Biochemist: The target is the PTS glucose transporter subunit IIA from Enterococcus, and the binder is a 93-residue minibinder. Here are both sequences.
Target: MGFFSRKEKLVAPVSGNLIPLSQVSDPVFSQGMMGEGFAVEPTNAKVVAPIDGVIKSIFPTKHALTLTSNQGRDLLIHIGIDTVQLKGVGFQVLVEEGQRVSSGESLVIFDCDQIKAEKLSDVVMVLFPEDKGIKLEVSEKKVSEGELLFKI
Starting binder: MKPRFIERFIEAAERYLSPEELERLREIFEAFRRAREEGGEPSPGELRRLRELSRVGMYFAFESFLEGLAESLEEDPDEEARELLEEARALRR

Co-folded model of the target and the binder:
């Protein structure tokens, strides 16, 4: 029956090249210190909700936000590496803390030229820092924003 | 890490950790300081306590702390801050 077989759908937060976290250049992410997850090397500049849930926190520098899924999974959505250095410049948050969102709903627009001008990576990551049981089999492929990637 | 940088890190962490976690962080840093004064290293128990703090909170506290150091260097020279910032960035290349 559906309630025991229902898995949450995890979609691509941005269009681009899906890669495993092990290929991200920052050891904090690539060595799993922030939990399991995946990364997308973006080809567009709009980040969407990767899962249905509620926005939990939006960091003051706007490069990251957290979301709690309908089943209580905590997710971190992180845009770029070292992008806290931009102090919010180049990030336009489209949602508020406490807001309910559906997968594919727009969350943040970022300025990839601003990130590249600072010689920073613009990789977009989705992480599960508190979920010890999640397993994702991530293979490199081209994905479109909102495309179903995993059922967890 | 020198005592003046510890307080700056804790100040940076105020946005990202709960008051309870901040109190634990202060206790953990005091234990690290004592171990260093005795010529030793942090114990496995102290390291475990550090890993029990919010991963997201600690990561963003650290990012915010490093950004604060970089801003300070733009205004005033500080060799110790520059060295710390260079070491932290080298770990991420």
How does the starting design sit on the target?

Structural biologist: We can't say. The model doesn't settle on a trustworthy placement, so no contact can be assigned. Keep in mind that nothing here was tested at the bench: the structures and the effects on binding are all computed.

Biochemist: Then let's begin with position 55, at the start of the binder's helix 4. What's p.Arg55Ala likely to do to binding?

Structural biologist: Likely diminish it; the mutant is predicted to be plainly weaker. The mutation trims a long, positively charged side chain to a methyl group. Neither version has a dependable pose, so the contacts can't explain the drop. The parent sequence stays as it was.

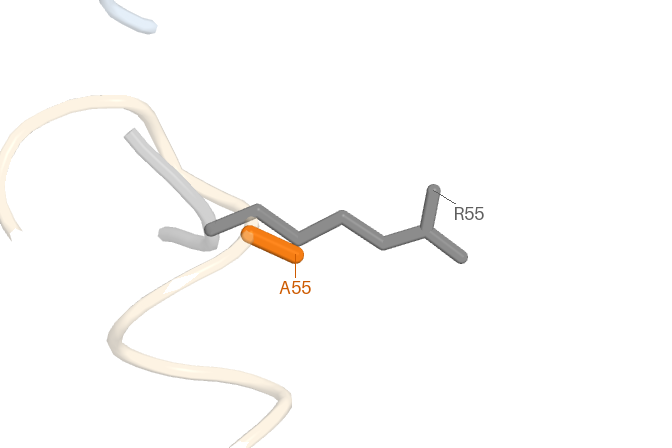
p.Arg55Ala with the old binder laid onto the new pose, old side chain gray and new one orange; no target residue, which would be blue, is close enough to be drawn. Here and below, any dashes link polar atoms that lie close in one sampled model; the text follows the consensus of the predictions, so the two can differ.

Biochemist: I was wondering whether you might tell me if the p.Arg55Gln/p.Phe60Leu change, both in helix 4, makes this binder a weaker binder of the target.

Structural biologist: Yes, a weaker binder, by the model's reckoning. Glutamine is polar but uncharged, and leucine is greasy but lacks phenylalanine's ring. Both residues remain unplaced before and after, so I can't divide the blame. We keep the same parent sequence.

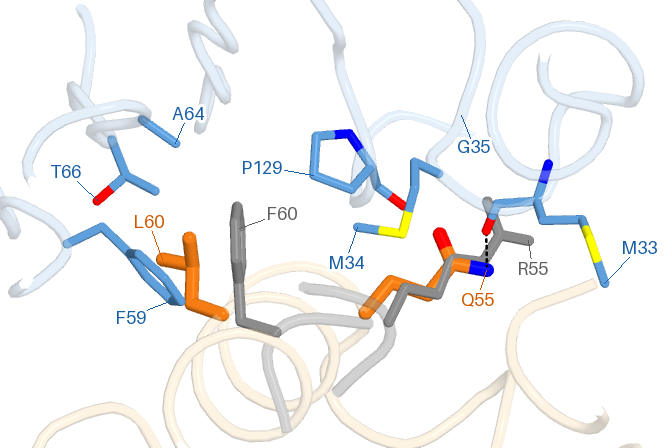
p.Arg55Gln/p.Phe60Leu, with target residues including Met33, Met34, Phe59, Thr66 and Pro129.

Biochemist: I'd welcome your opinion on whether p.Tyr16His/p.Leu91Phe pushes the affinity of the binder up or down. Position 16 is in a loop, and 91 is in helix 5.

Structural biologist: Up, the model predicts, and plainly. The parent had no reliable contacts at either site. In the mutant, the binder's His16 lies against the target's Phe59, while Phe91 makes light contact with the target's Pro27, Val28 and Met33. Aromatic side chains plausibly suit those nonpolar neighbors, but the two mutations came together, so neither earns the credit alone. This mutant becomes the parent sequence.

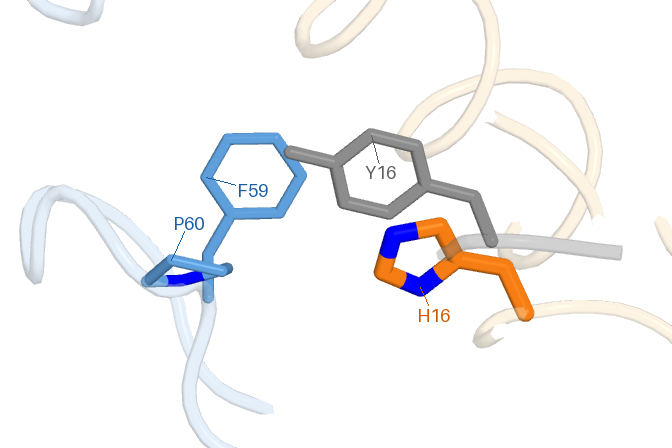
p.Tyr16His, with the target's Phe59 and Pro60.

Biochemist: Any binding benefit from p.Glu67Leu/p.Ala70Ile, both in helix 4?

Structural biologist: Yes, a predicted benefit, and a large one. Glu67 only grazed the target's Val84 and Lys87, and Ala70 had no lasting contact. Now Leu67 rests against the target's Thr61 and Lys87, Ile70 covers Gln85, and the binder's Glu74 comes up against Lys87. My inference is that larger nonpolar side chains fill this surface better, though the pair can't be separated. We carry both forward.

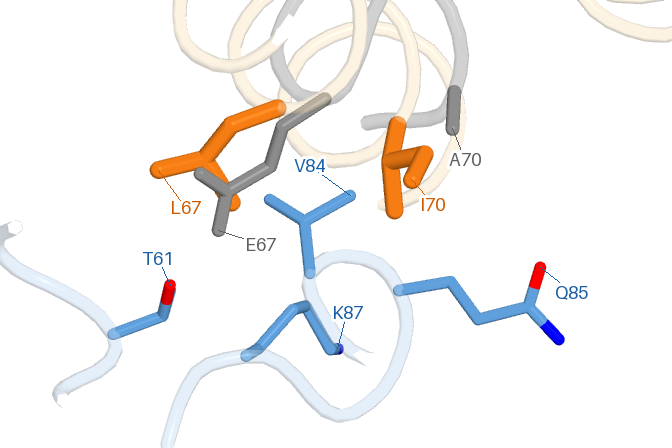
p.Glu67Leu/p.Ala70Ile, with the target's Thr61, Val84, Gln85 and Lys87.

Biochemist: If we swap in the p.Glu74Val variant, near the end of helix 4, does the binder hold onto the target any differently?

Structural biologist: Yes, it's expected to lose hold, by a wide margin. In the parent, Glu74 forms a salt bridge with the target's Lys87. Valine has no charge to offer that lysine, which probably matters here, and the mutant no longer has a dependable pose. Glu74 stays.

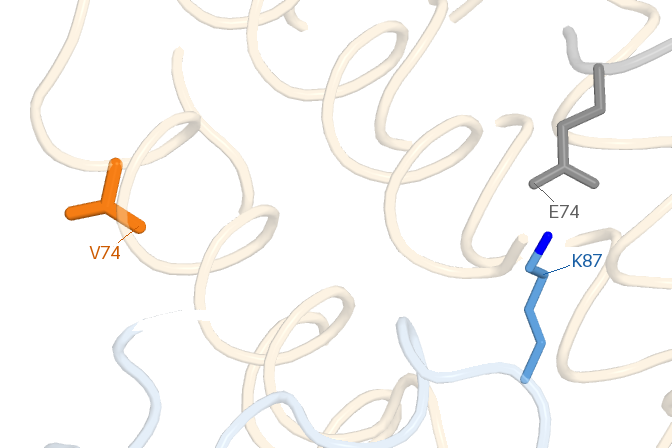
p.Glu74Val laid onto the earlier design's pose, with the target's Lys87.

Biochemist: What's p.Arg55Glu/p.Ile70Val likely to do to binding?

Structural biologist: Likely diminish it, with a large predicted loss. The parent now gives Arg55 a clear role: its side chain hydrogen-bonds to the backbone of the target's Met33 and Pro129 and lies along Met33, Met34 and Pro129, while its own backbone hydrogen-bonds to Glu130. Ile70 covers Gln85. Neither set of contacts can be confirmed in the mutant. Glutamate reverses the charge beside the target's Glu130, a likely problem, but the smaller valine may contribute too. The parent sequence is retained.

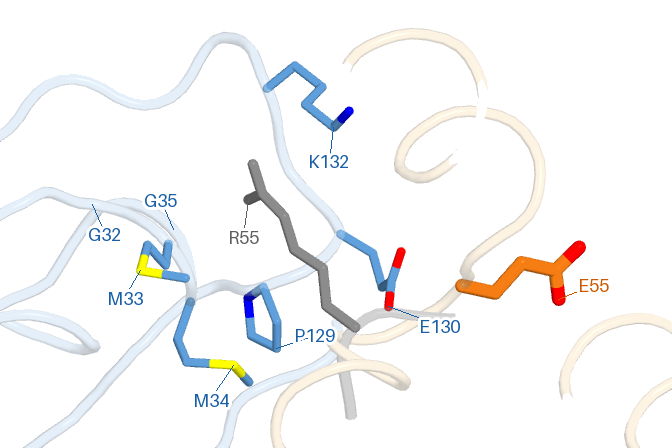
p.Arg55Glu laid onto the earlier design's pose, with target residues including Met33, Met34, Pro129 and Glu130.

Biochemist: I was wondering whether you might tell me if the p.Arg55Thr/p.Leu67Trp change makes this binder a weaker binder of the target.

Structural biologist: Yes, a much weaker binder, according to the prediction. Threonine is too short to replace arginine's reach to Met33 and Pro129, and tryptophan is far bulkier than the leucine that sits against the target's Thr61 and Lys87. Either could be responsible; the mutant's interface is too uncertain to tell. Both mutations are dropped.

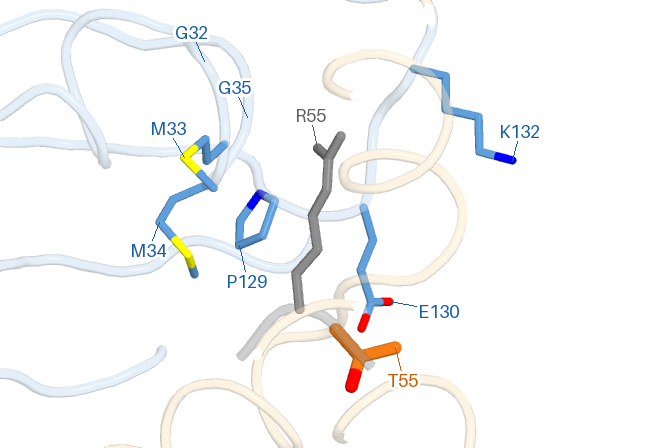
p.Arg55Thr, with target residues including Met33, Met34, Pro129 and Glu130.

Biochemist: I'd welcome your opinion on whether p.Arg93Glu, at the binder's last residue, pushes the affinity of the binder up or down.

Structural biologist: Down, plainly, in the model. Arg93 forms a salt bridge with the target's Asp82. Glutamate puts a negative charge where a positive one was, so repulsion from that aspartate is a reasonable inference. Residue 93 loses its steady contact, and Glu74 no longer lies against Lys87. Arg93 stays.

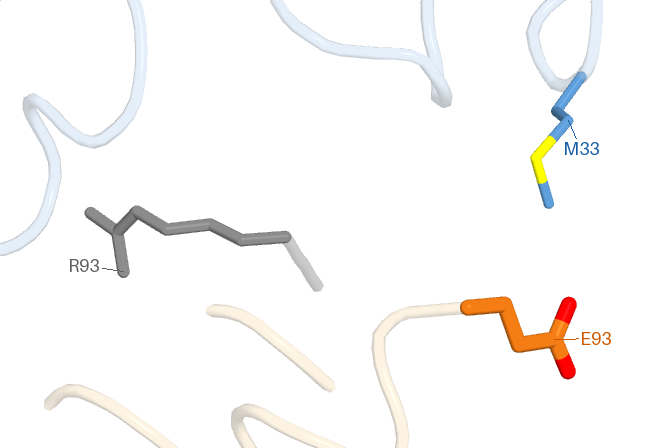
p.Arg93Glu with the old binder laid onto the new pose, and the target's Met33.

Biochemist: Any binding benefit from p.Glu63Pro, in the middle of helix 4?

Structural biologist: None. It's a liability, and a large one by prediction. Glu63 hydrogen-bonds to the target's His63 and sits against Phe59 and Val84. Proline can't make that side-chain hydrogen bond, and it tends to disrupt a helix from within. The mutant's placement is unreliable, so the parent sequence stands.

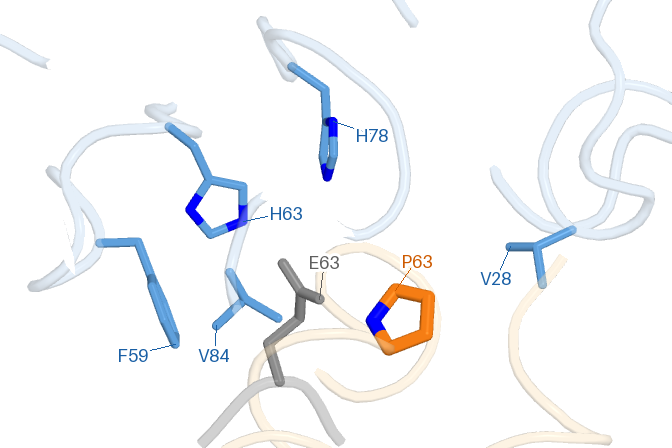
p.Glu63Pro laid onto the earlier design's pose, with target residues including Phe59, His63 and Val84.

Biochemist: If we swap in the p.Glu63Lys/p.Ile70Met variant, does the binder hold onto the target any differently?

Structural biologist: Yes, it's predicted to lose hold badly. Lysine reverses the charge of the residue that meets His63, and methionine replaces the isoleucine that covers Gln85. The charge reversal is a plausible cause, but the pair leaves that unproven, and no contact is dependable afterward. Neither mutation is kept.

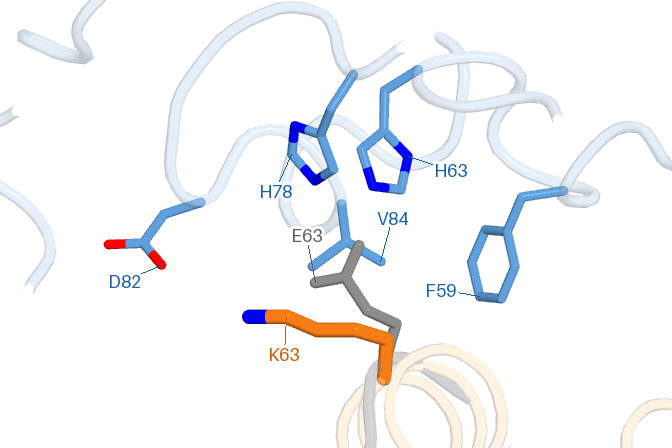
p.Glu63Lys, with target residues including Phe59, His63, Asp82 and Val84.

Biochemist: What's p.Leu67His likely to do to binding?

Structural biologist: Likely diminish it, and strongly. This one stands alone, so the predicted loss belongs to position 67. Leucine offers a nonpolar surface to the target's Thr61 and Lys87; histidine is more polar, which probably suits that contact less well. The mutant has no trustworthy pose, and Leu67 remains.

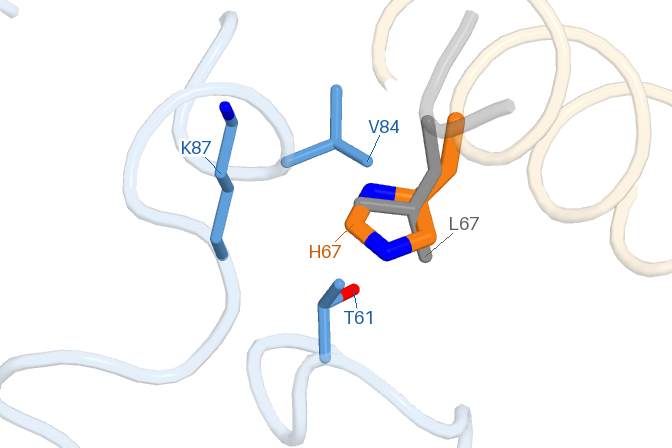
p.Leu67His, with the target's Thr61, Val84 and Lys87.

Biochemist: I was wondering whether you might tell me if the p.Ser54Lys/p.Leu67Ile change makes this binder a weaker binder of the target. Position 54 is in the loop just before helix 4.

Structural biologist: Yes, a far weaker binder, the model says. Ser54 made only slight contact with the target's Glu130, where a lysine might have looked attractive on charge alone. Isoleucine is as greasy as leucine but shaped differently, so position 67 may be sensitive to shape. With both changed and the pose lost, that's only a possibility. The parent sequence is unchanged.

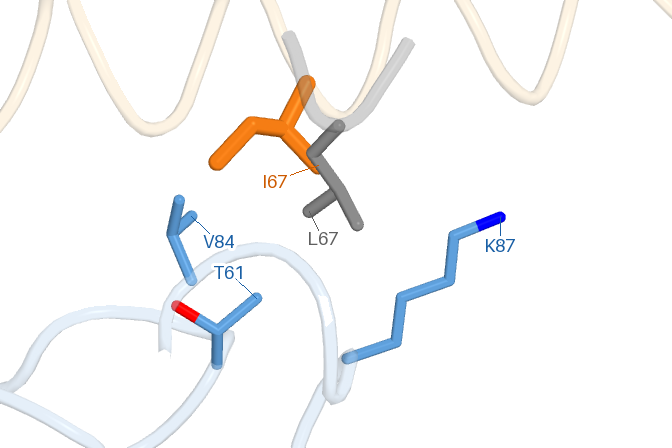
p.Leu67Ile, with the target's Thr61, Val84 and Lys87.

Biochemist: I'd welcome your opinion on whether p.Arg55Ile/p.Arg92Ile pushes the affinity of the binder up or down. Position 92 is in helix 5.

Structural biologist: Down, with a large predicted drop. Arg55 holds the Met33 and Pro129 region, while Arg92 forms salt bridges with the target's Asp26 and Asp82. The mutations remove two positive charges, and isoleucine can't replace either arginine's polar contacts. Their separate shares are unknown, as the mutant isn't confidently placed. Both arginines stay.

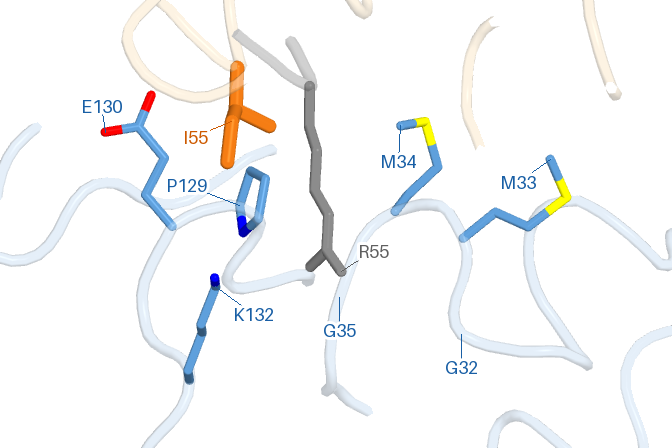
p.Arg55Ile, with target residues including Met33, Met34, Pro129 and Glu130.

Biochemist: Any binding benefit from p.Asp76Glu, in the loop after helix 4?

Structural biologist: Yes, a plain predicted benefit. Residue 76 has no steady target contact before or after, so the gain isn't direct. Elsewhere, the binder's Val56 now meets the target's Thr66, Leu67 also reaches Val84, and Phe91 sits more firmly on Met33. The contacts don't show how the mutation brings this about. It becomes the parent sequence.

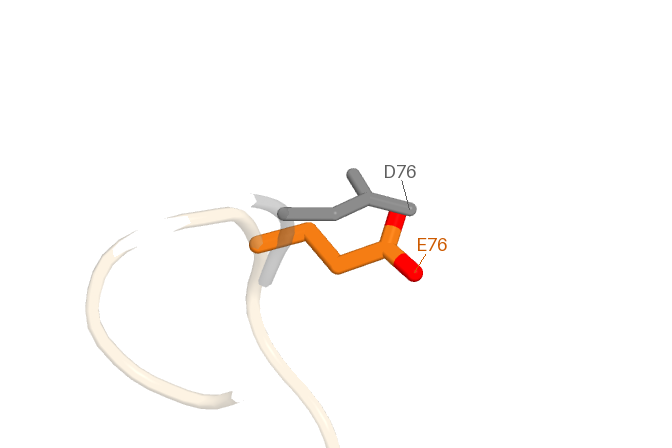
p.Asp76Glu; no target residue is close enough to be drawn.

Biochemist: If we swap in the p.Ile70Asp/p.Arg92Tyr variant, does the binder hold onto the target any differently?

Structural biologist: Yes, it's expected to lose some hold, a plain decline. Asp70 moves from Gln85 to Lys87, and Tyr92 lies on Met33 instead of pairing with Asp26 and Asp82. Also gone are Val56's contact with Thr66, Glu74's salt bridge to Lys87 and Arg89's hydrogen bond to Gln85. Losing Arg92's charge beside two aspartates probably hurts, but Asp70 may share the blame. Neither is carried forward.

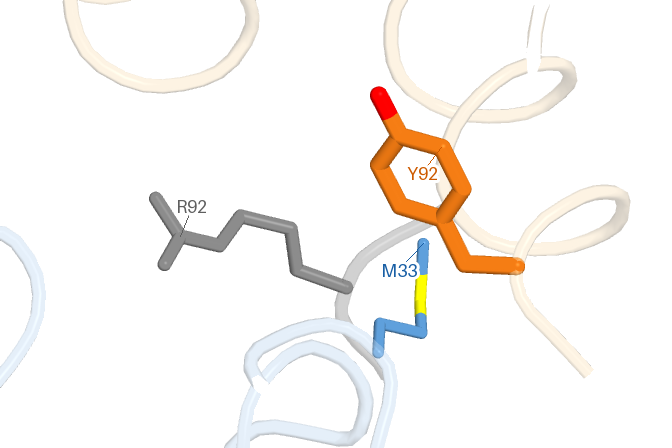
p.Arg92Tyr with the old binder laid onto the new pose, and the target's Met33.

Biochemist: What's p.His16Tyr/p.Arg55Ile likely to do to binding?

Structural biologist: Likely diminish it, plainly. Tyr16 still rests on the target's Phe59. Ile55 keeps Met34, Pro129 and the backbone hydrogen bond to Glu130, but loses Met33 and the side-chain hydrogen bonds to the backbone of Met33 and Pro129. Those lost bonds are a likely reason, since isoleucine's side chain can't form them, though the tyrosine isn't cleared. The parent sequence stands.

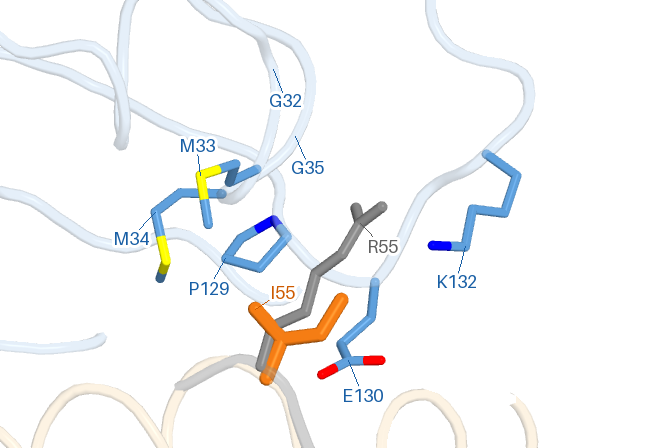
p.Arg55Ile, with target residues including Met33, Met34, Pro129 and Glu130.

Biochemist: So which design finishes as the best?

Structural biologist: The p.Asp76Glu mutant, which also carries p.Tyr16His, p.Leu91Phe, p.Glu67Leu and p.Ala70Ile. It's predicted to bind far better than the start, with a confident interface.
Final binder: MKPRFIERFIEAAERHLSPEELERLREIFEAFRRAREEGGEPSPGELRRLRELSRVGMYFAFESFLLGLIESLEEEPDEEARELLEEARAFRR

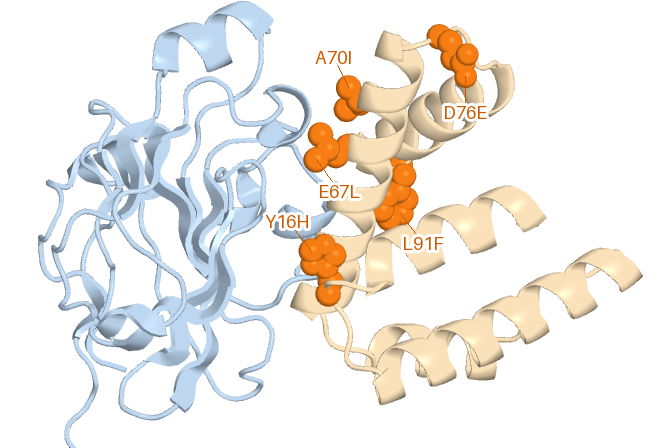
The whole final complex, target pale blue and binder pale orange, with the side chains that differ from the start as orange spheres.

Biochemist: What does this target want from a binder?

Structural biologist: The predictions favor helix 4 as the main contact surface, with helix 5 supporting it. At 55, keep arginine: alanine alone scores as weaker, and glutamine, glutamate, threonine and isoleucine all sit in weaker mutants, though with partners. At 63, keep glutamate for His63; proline alone is a large loss, and lysine appears in another. At 67, leucine is favored; histidine alone fails badly in the model, and tryptophan and isoleucine do no better in pairs.

At 70, isoleucine looks suitable over Gln85, but every test there was paired. Acidic Glu74 should face Lys87, and valine is a poor substitute. Near Asp26 and Asp82, positive charge is favored: glutamate at 93 is predicted to hurt, while the evidence for Arg92 comes only from pairs. Aromatic residues fit the nonpolar patches: Phe60 by Phe59, Ala64, Thr66 and Leu76, and Phe91 by Val28 and Met33, again without isolated proof. Avoid reversing charges at the salt bridges, and remember Asp76Glu: a residue that doesn't touch the target can still matter.